Mutating a minibinder against the transcriptional regulator MraZ

The target was MraZ, a transcriptional regulator from Alphaproteobacteria. The site consisted mostly of helices, with a few strand and loop residues, and offered nonpolar patches, an acidic stretch and several basic side chains.

Target sequence: MRFVSTYDAGLDEKRRVTLPADFRSSLRSGRDGADHIRVWPGDGGWLEAADDDFIAALSQSAEDLAQDDPEAAEAATLAILGGSRKLALDGAGRIVLPEAFVAHATLGDRVSFIGLGPYFRIATPEIAASMAHAARDRTAPTKARIFAMARRKVREGGAG

Starting binder, 64 residues: SRYRARAFYEDGRLYKRYEDDNGNFAIATLEREGKTATLYFAFFDKDGRLRAFFSFFFPIFSSS

Backbone model:
Amino acid sequence: MRFVSTYDAGLDEKRRVTLPADFRSSLRSGRDGADHIRVWPGDGGWLEAADDDFIAALSQSAEDLAQDDPEAAEAATLAILGGSRKLALDGAGRIVLPEAFVAHATLGDRVSFIGLGPYFRIATPEIAASMAHAARDRTAPTKARIFAMARRKVREGGAG
Amino acid sequence: SRYRARAFYEDGRLYKRYEDDNGNFAIATLEREGKTATLYFAFFDKDGRLRAFFSFFFPIFSSS
Repeated sequence: MRFVSTYDAGLDEKRRVTLPADFRSSLRSGRDGADHIRVWPGDGGWLEAADDDFIAALSQSAEDLAQDDPEAAEAATLAILGGSRKLALDGAGRIVLPEAFVAHATLGDRVSFIGLGPYFRIATPEIAASMAHAARDRTAPTKARIFAMARRKVREGGAG
Repeated sequence: SRYRARAFYEDGRLYKRYEDDNGNFAIATLEREGKTATLYFAFFDKDGRLRAFFSFFFPIFSSS
């Protein structure tokens, strides 16, 4: 997985923050010149971040999965693509967070980078500590269904 | 990495399966509840172990 572990960092008065070295390394693999990251507001008090390939895959998958629900497909595109900003990494691996994003996530002078596999979050350390509970409660039935499907698919040899 | 993708239905719900050349795979679906939806991706290694679980919750609004 591309983004793993949780790292804390300082956010300075110019809204600059250095991405963890491991996250910068992961951005370089699988594409040319990792000179930016895509960042968008989460549905709670955090920011979401990923590379271009992930955001494009998310948007395309949402359109395909909502093929019989054009309102949901349009809403997903707006939330994923329309809500994102391209943030350049400087030579030291820093990004400048837009003022609106700092406000959305209520960021102070310390932030947490939370690796979630193919993407990561940026939040205050306090919010980072609390966010897993809400997500686990809401998503647990769907997670269990997909896990059962995966076990069946592996046993069947992935024929199809 | 490059992925092969295919769609399938389970209990009337659409899923997509993505698989790389090493046998790692992901299963995705989208669930709507009223005026909200959640996009799910679960990422598995070749042995079927869950390695990551992504969800993205967003509002739906009707356009006229």

All structures were modelled, and each mutation's effect on binding was computed rather than measured. The binder met the site mainly through five strands. Each step was made on the best design so far, called the reference.

1. F25→N, F56→I and I60→L together sent predicted binding sharply downward. Binder F25 had rested on target A150 and V154, F56 on target W40, A79 and I80, and I60 on target E71, A72 and A75. The variant could not be placed reliably. Removing two aromatic rings from nonpolar patches was a plausible cause, but no single mutation could be blamed.

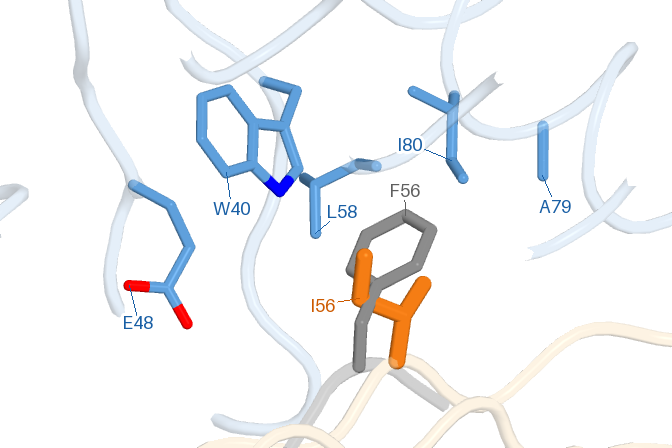
F56→I beside target W40, A79 and I80, with the old side chain gray, the new one orange and target residues blue. The close-ups each come from a single predicted structure, whose polar contacts are dashed; the text goes by what most predictions agree on, which may be fewer bonds.

2. Against the reference, L39→A, R51→I and I60→L likely lost on binding by a wide margin. Binder L39 had contacted target L58 and A62, while R51 only grazed target M1. Again no dependable pose emerged. Both steps so far included I60→L, but the shortened side chain at binder position 39 was also a reasonable suspect.

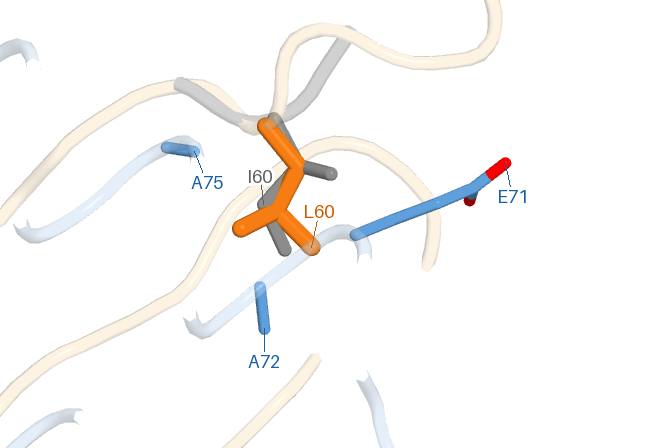
I60→L, overlaid on the earlier design's pose, near target E71, A72 and A75.

3. Introduced into this binder, T29→Y was a neutral change for predicted binding. The threonine had skimmed target L65, T142 and I146. Tyrosine settled against T142 while binder E31 lost its packing there, so one contact may simply have replaced another.

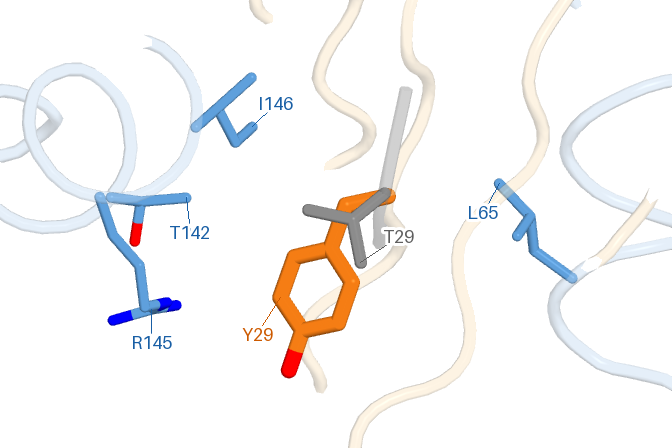
T29→Y among target L65, T142, R145 and I146.

4. L30→I moved computed binding in no clear direction. The side chain kept target L65 and traded target A62 for A66, an apparently even exchange between similar nonpolar contacts.

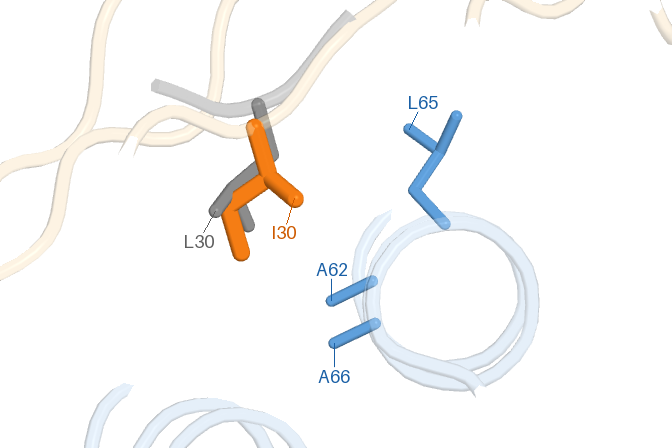
L30→I with target A62, L65 and A66.

5. F41→N likely tied with the reference on binding. The phenylalanine had lain against target L58 and S61, and asparagine kept L58 while hydrogen bonding to S61. Binder Y18 shifted its hydrogen bond from target S61 to D64. The ring seemed dispensable, perhaps because a polar contact compensated.

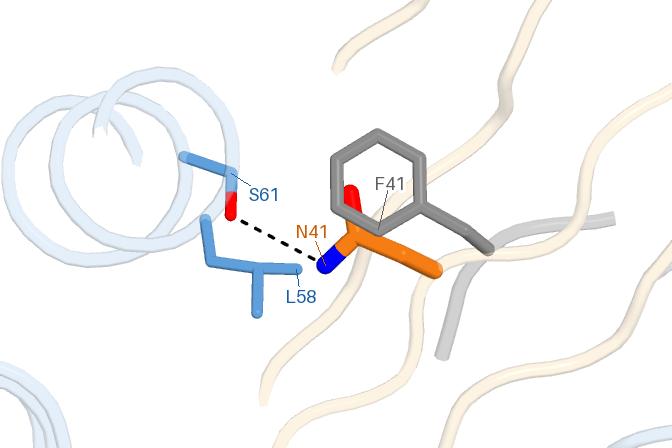
F41→N next to target L58 and S61.

6. K16→H was a major setback for predicted binding. The lysine had formed a salt bridge with target D64 and leaned on L65, whereas the variant had no trustworthy pose. Histidine is shorter and mostly uncharged, so it probably could not do both jobs.

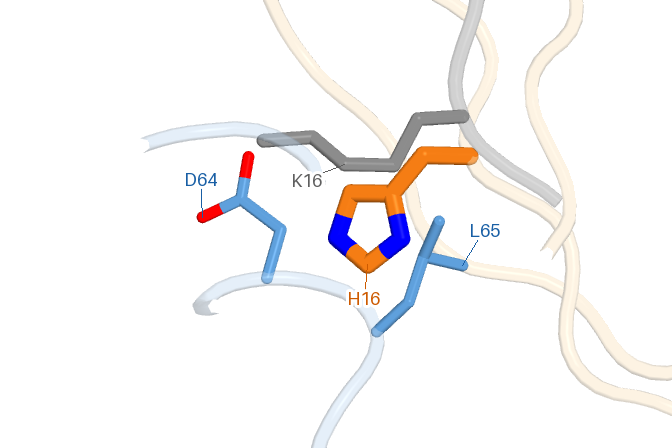
K16→H with target D64 and L65.

7. E10→W left modelled binding level. The glutamate had touched target M149 and paired with R152. Tryptophan gave up that salt bridge, kept M149 and added packing against target R145, which may have offset the loss.

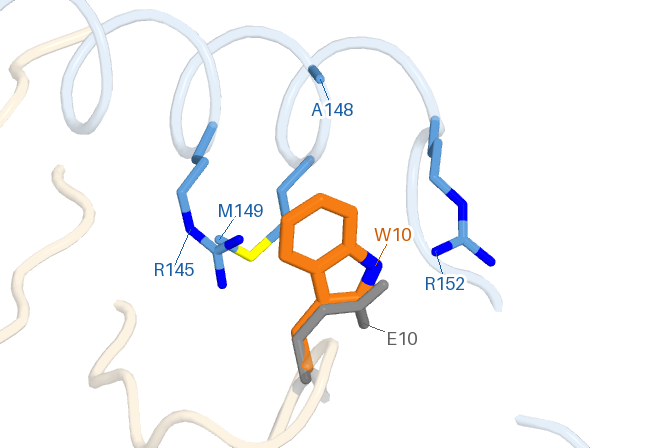
E10→W near target R145, M149 and R152.

8. Against the reference, F41→K likely won on binding, and it was carried forward. Lysine replaced the ring's packing on target L58 and S61 with a hydrogen bond to S61. Target D64 also gained a hydrogen bond from binder Y18 and packing from binder K16. Asparagine had produced similar contacts and only tied, so these did not explain the gain by themselves. A positive charge near the target's acidic stretch may have made the difference, although K41 formed no salt bridge.

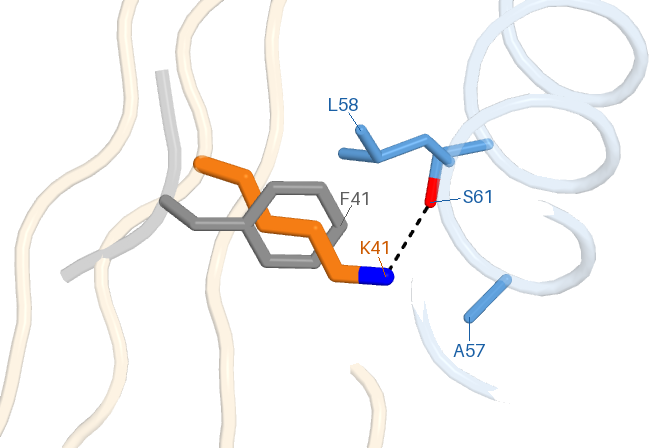
F41→K beside target A57, L58 and S61.

9. Introduced together, A5→K, A26→S and G48→A improved predicted binding, and all three joined the reference. Binder position 5 went from no stable contact to a salt bridge with target D64. In a binder loop, A48 nestled against target A150 and V154, which glycine had only brushed. Position 26 had no steady partner before or after. Either new interaction could have helped, and this step did not separate them.

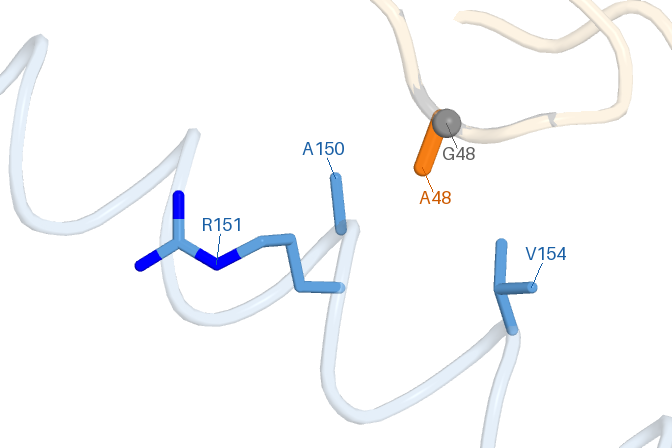
G48→A with target A150, R151 and V154.

10. Y40→H pushed computed binding downward. Both rings sat on target T139 and T142, so the immediate partners did not explain the drop. The smaller, more polar histidine may have covered them less well. Elsewhere some contacts formed and others disappeared, including that of binder F54 with target I80.

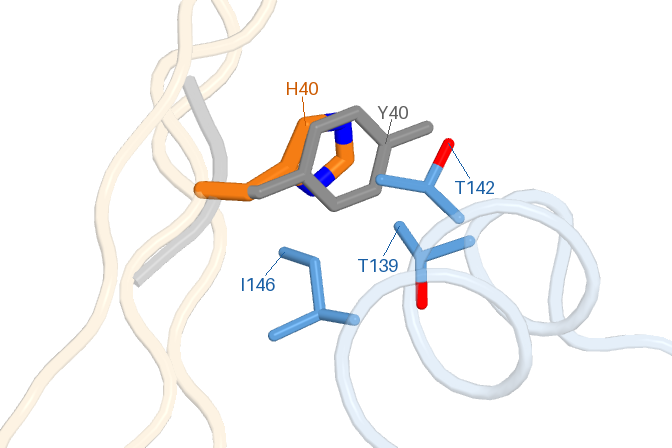
Y40→H near target T139, T142 and I146.

11. Set against the reference, L50→P likely tied on binding. This loop leucine was by now only grazing target K143. Proline reached target F147, but binder A48 lost target V154, possibly cancelling any benefit.

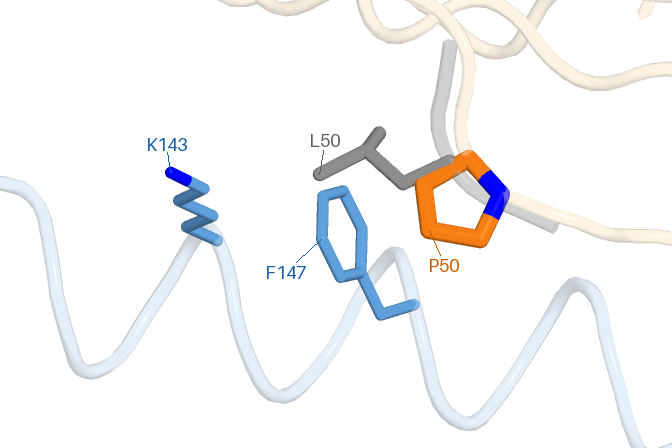
L50→P with target K143 and F147.

12. E10→R was neutral for expected binding. Arginine kept the contact with target M149 but put a like charge beside target R152, where the salt bridge had been. Together with the tryptophan result, this suggested that the bridge contributed little.

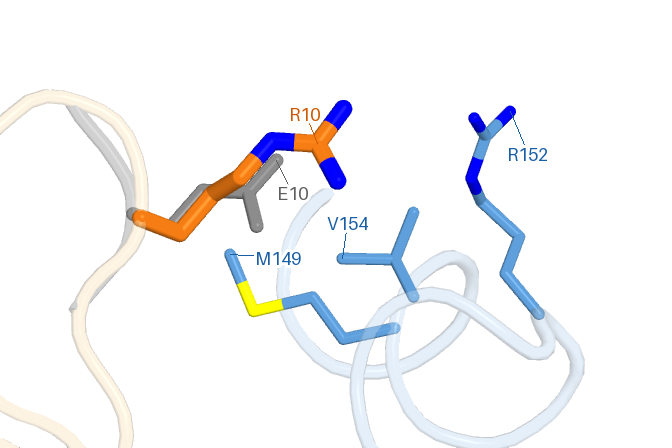
E10→R near target M149, R152 and V154.

13. With K5→F, T29→Y and L39→A, predicted binding fell steeply. Binder K5 had paired with target D64, T29 had lightly touched target L65 and I146, and L39 had skimmed target L58, L65 and I80. The model found no convincing placement for the variant. T29→Y had been tolerated alone in the starting binder, so suspicion fell on the other two. L39→A had now appeared in two large losses, though never by itself.

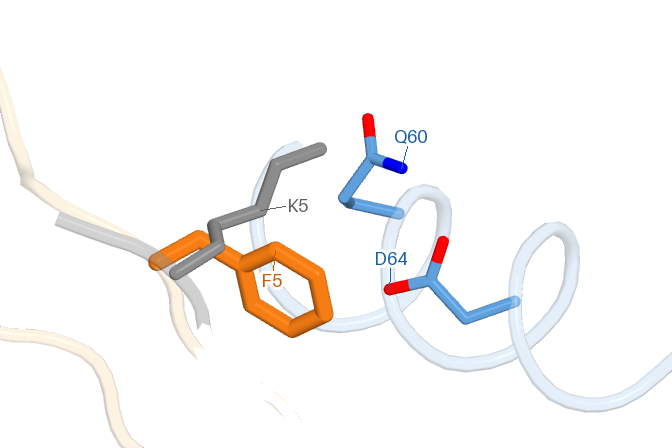
K5→F beside target Q60 and D64.

14. Against the reference, L14→H, F56→A and F57→Y likely lost on binding. Binder H14 kept target L65 and D68 but dropped Q67. Binder Y57 preserved both the backbone hydrogen bond to target D43 and the packing on D43 and R138. The biggest change was at binder position 56, where the ring had spanned target W40, P41, G42, D43 and I80, and alanine scarcely reached the last two. That lost packing was the likeliest cause, though it was not isolated.

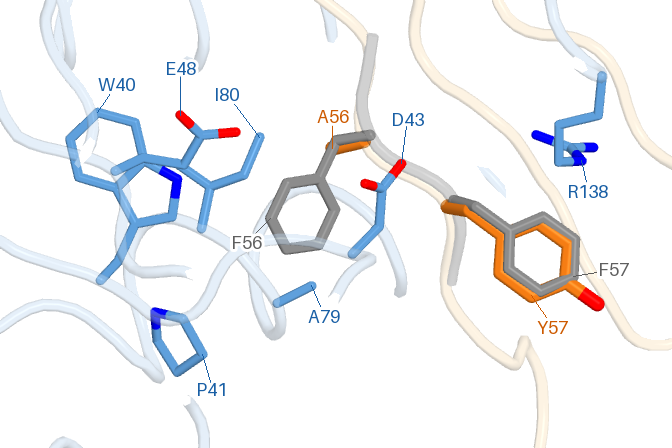
F56→A and F57→Y among target W40, P41, D43, I80 and R138.

15. In this binder, Y9→R was a neutral change for modelled binding. Tyrosine had made only glancing contact with target Q67 and D68, and arginine formed a salt bridge with D68. The cost of stripping water from both charges may have consumed the benefit.

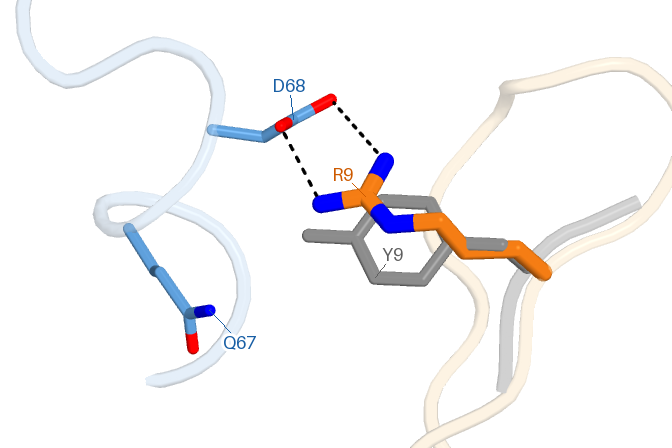
Y9→R with target Q67 and D68.

16. F44→D, L50→W and F56→K drove predicted binding far downward, leaving no credible pose. Binder F44 had covered target I146, F147 and A150, and F56 the patch around target W40 and I80, while L50 had hardly engaged. Putting charges into two largely nonpolar contacts was probably costly, although the bulky tryptophan could also have contributed.

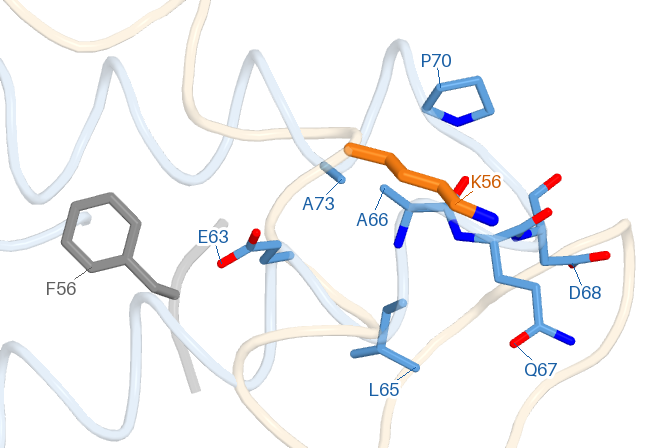
F56→K, overlaid on the earlier design's pose, with target E63, L65, Q67 and D68 among the residues drawn.

17. S55→N likely tied with the reference on binding. Serine had lain just within reach of target D43 and T139. Asparagine made fuller contact with T139, apparently too small an addition to matter.

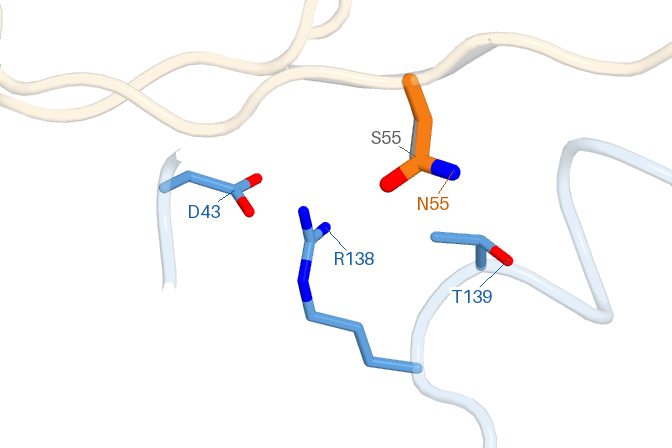
S55→N near target D43, R138 and T139.

18. Introduced alone, K5→F was a setback for predicted binding. The salt bridge to target D64 vanished and phenylalanine found no lasting partner, which supported a contribution from the lysine in step 9. The loss was smaller than in step 13, suggesting that the accompanying mutations there had added damage.

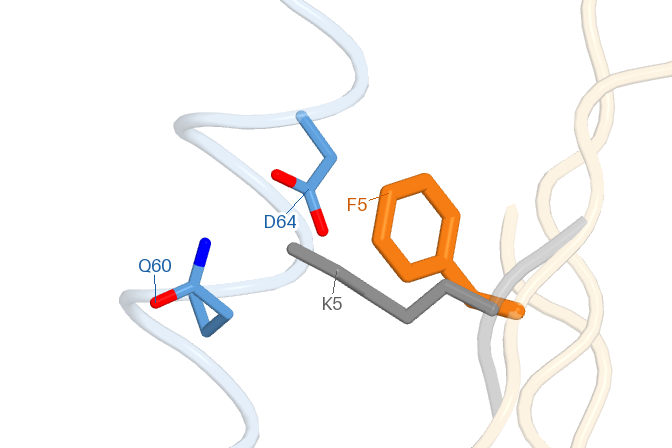
K5→F with target Q60 and D64.

The best design came from step 9 and carried A5→K, A26→S, F41→K and G48→A. Its predicted binding was far better than the starting binder's, and its interface was modelled with confidence.

Final sequence: SRYRKRAFYEDGRLYKRYEDDNGNFSIATLEREGKTATLYKAFFDKDARLRAFFSFFFPIFSSS

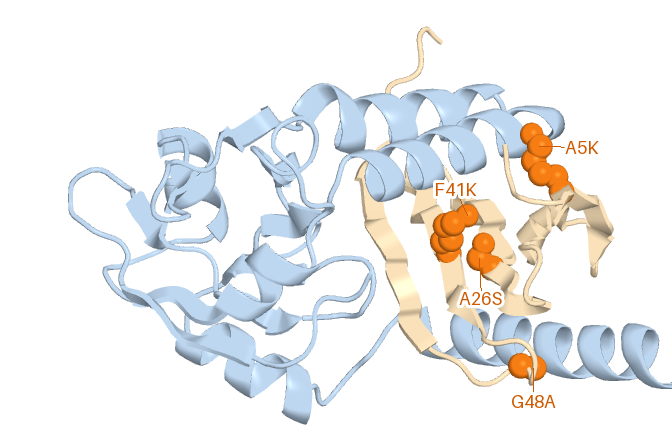
The whole final complex, with the target pale blue, the binder pale orange and side chains that differ from the start as orange spheres.

The predictions favored lysines facing the target helix bearing S61 and D64. Binder K5 paired with D64, K16 lay along target D64 and L65 while hydrogen bonding to Q67, and K41 hydrogen bonded to S61. Charge pairing was not rewarded everywhere, since adding a salt bridge at binder position 9 or removing one at position 10 changed little.

They also favored keeping large aromatic side chains: binder Y40 on target T139 and T142 and, judging only from combined mutations, binder F56 by target W40 and I80 and binder F44 on target I146, F147 and A150. Similarly indirect evidence supported nonpolar residues at binder positions 25, 39 and 60 and alanine at 48, while positions 29, 30, 50 and 55 tolerated the single mutations tried. The changes to avoid in the binder were histidine at 16 or 40, phenylalanine at 5, and probably any shrinking or charging of the rings that covered the target's nonpolar patches.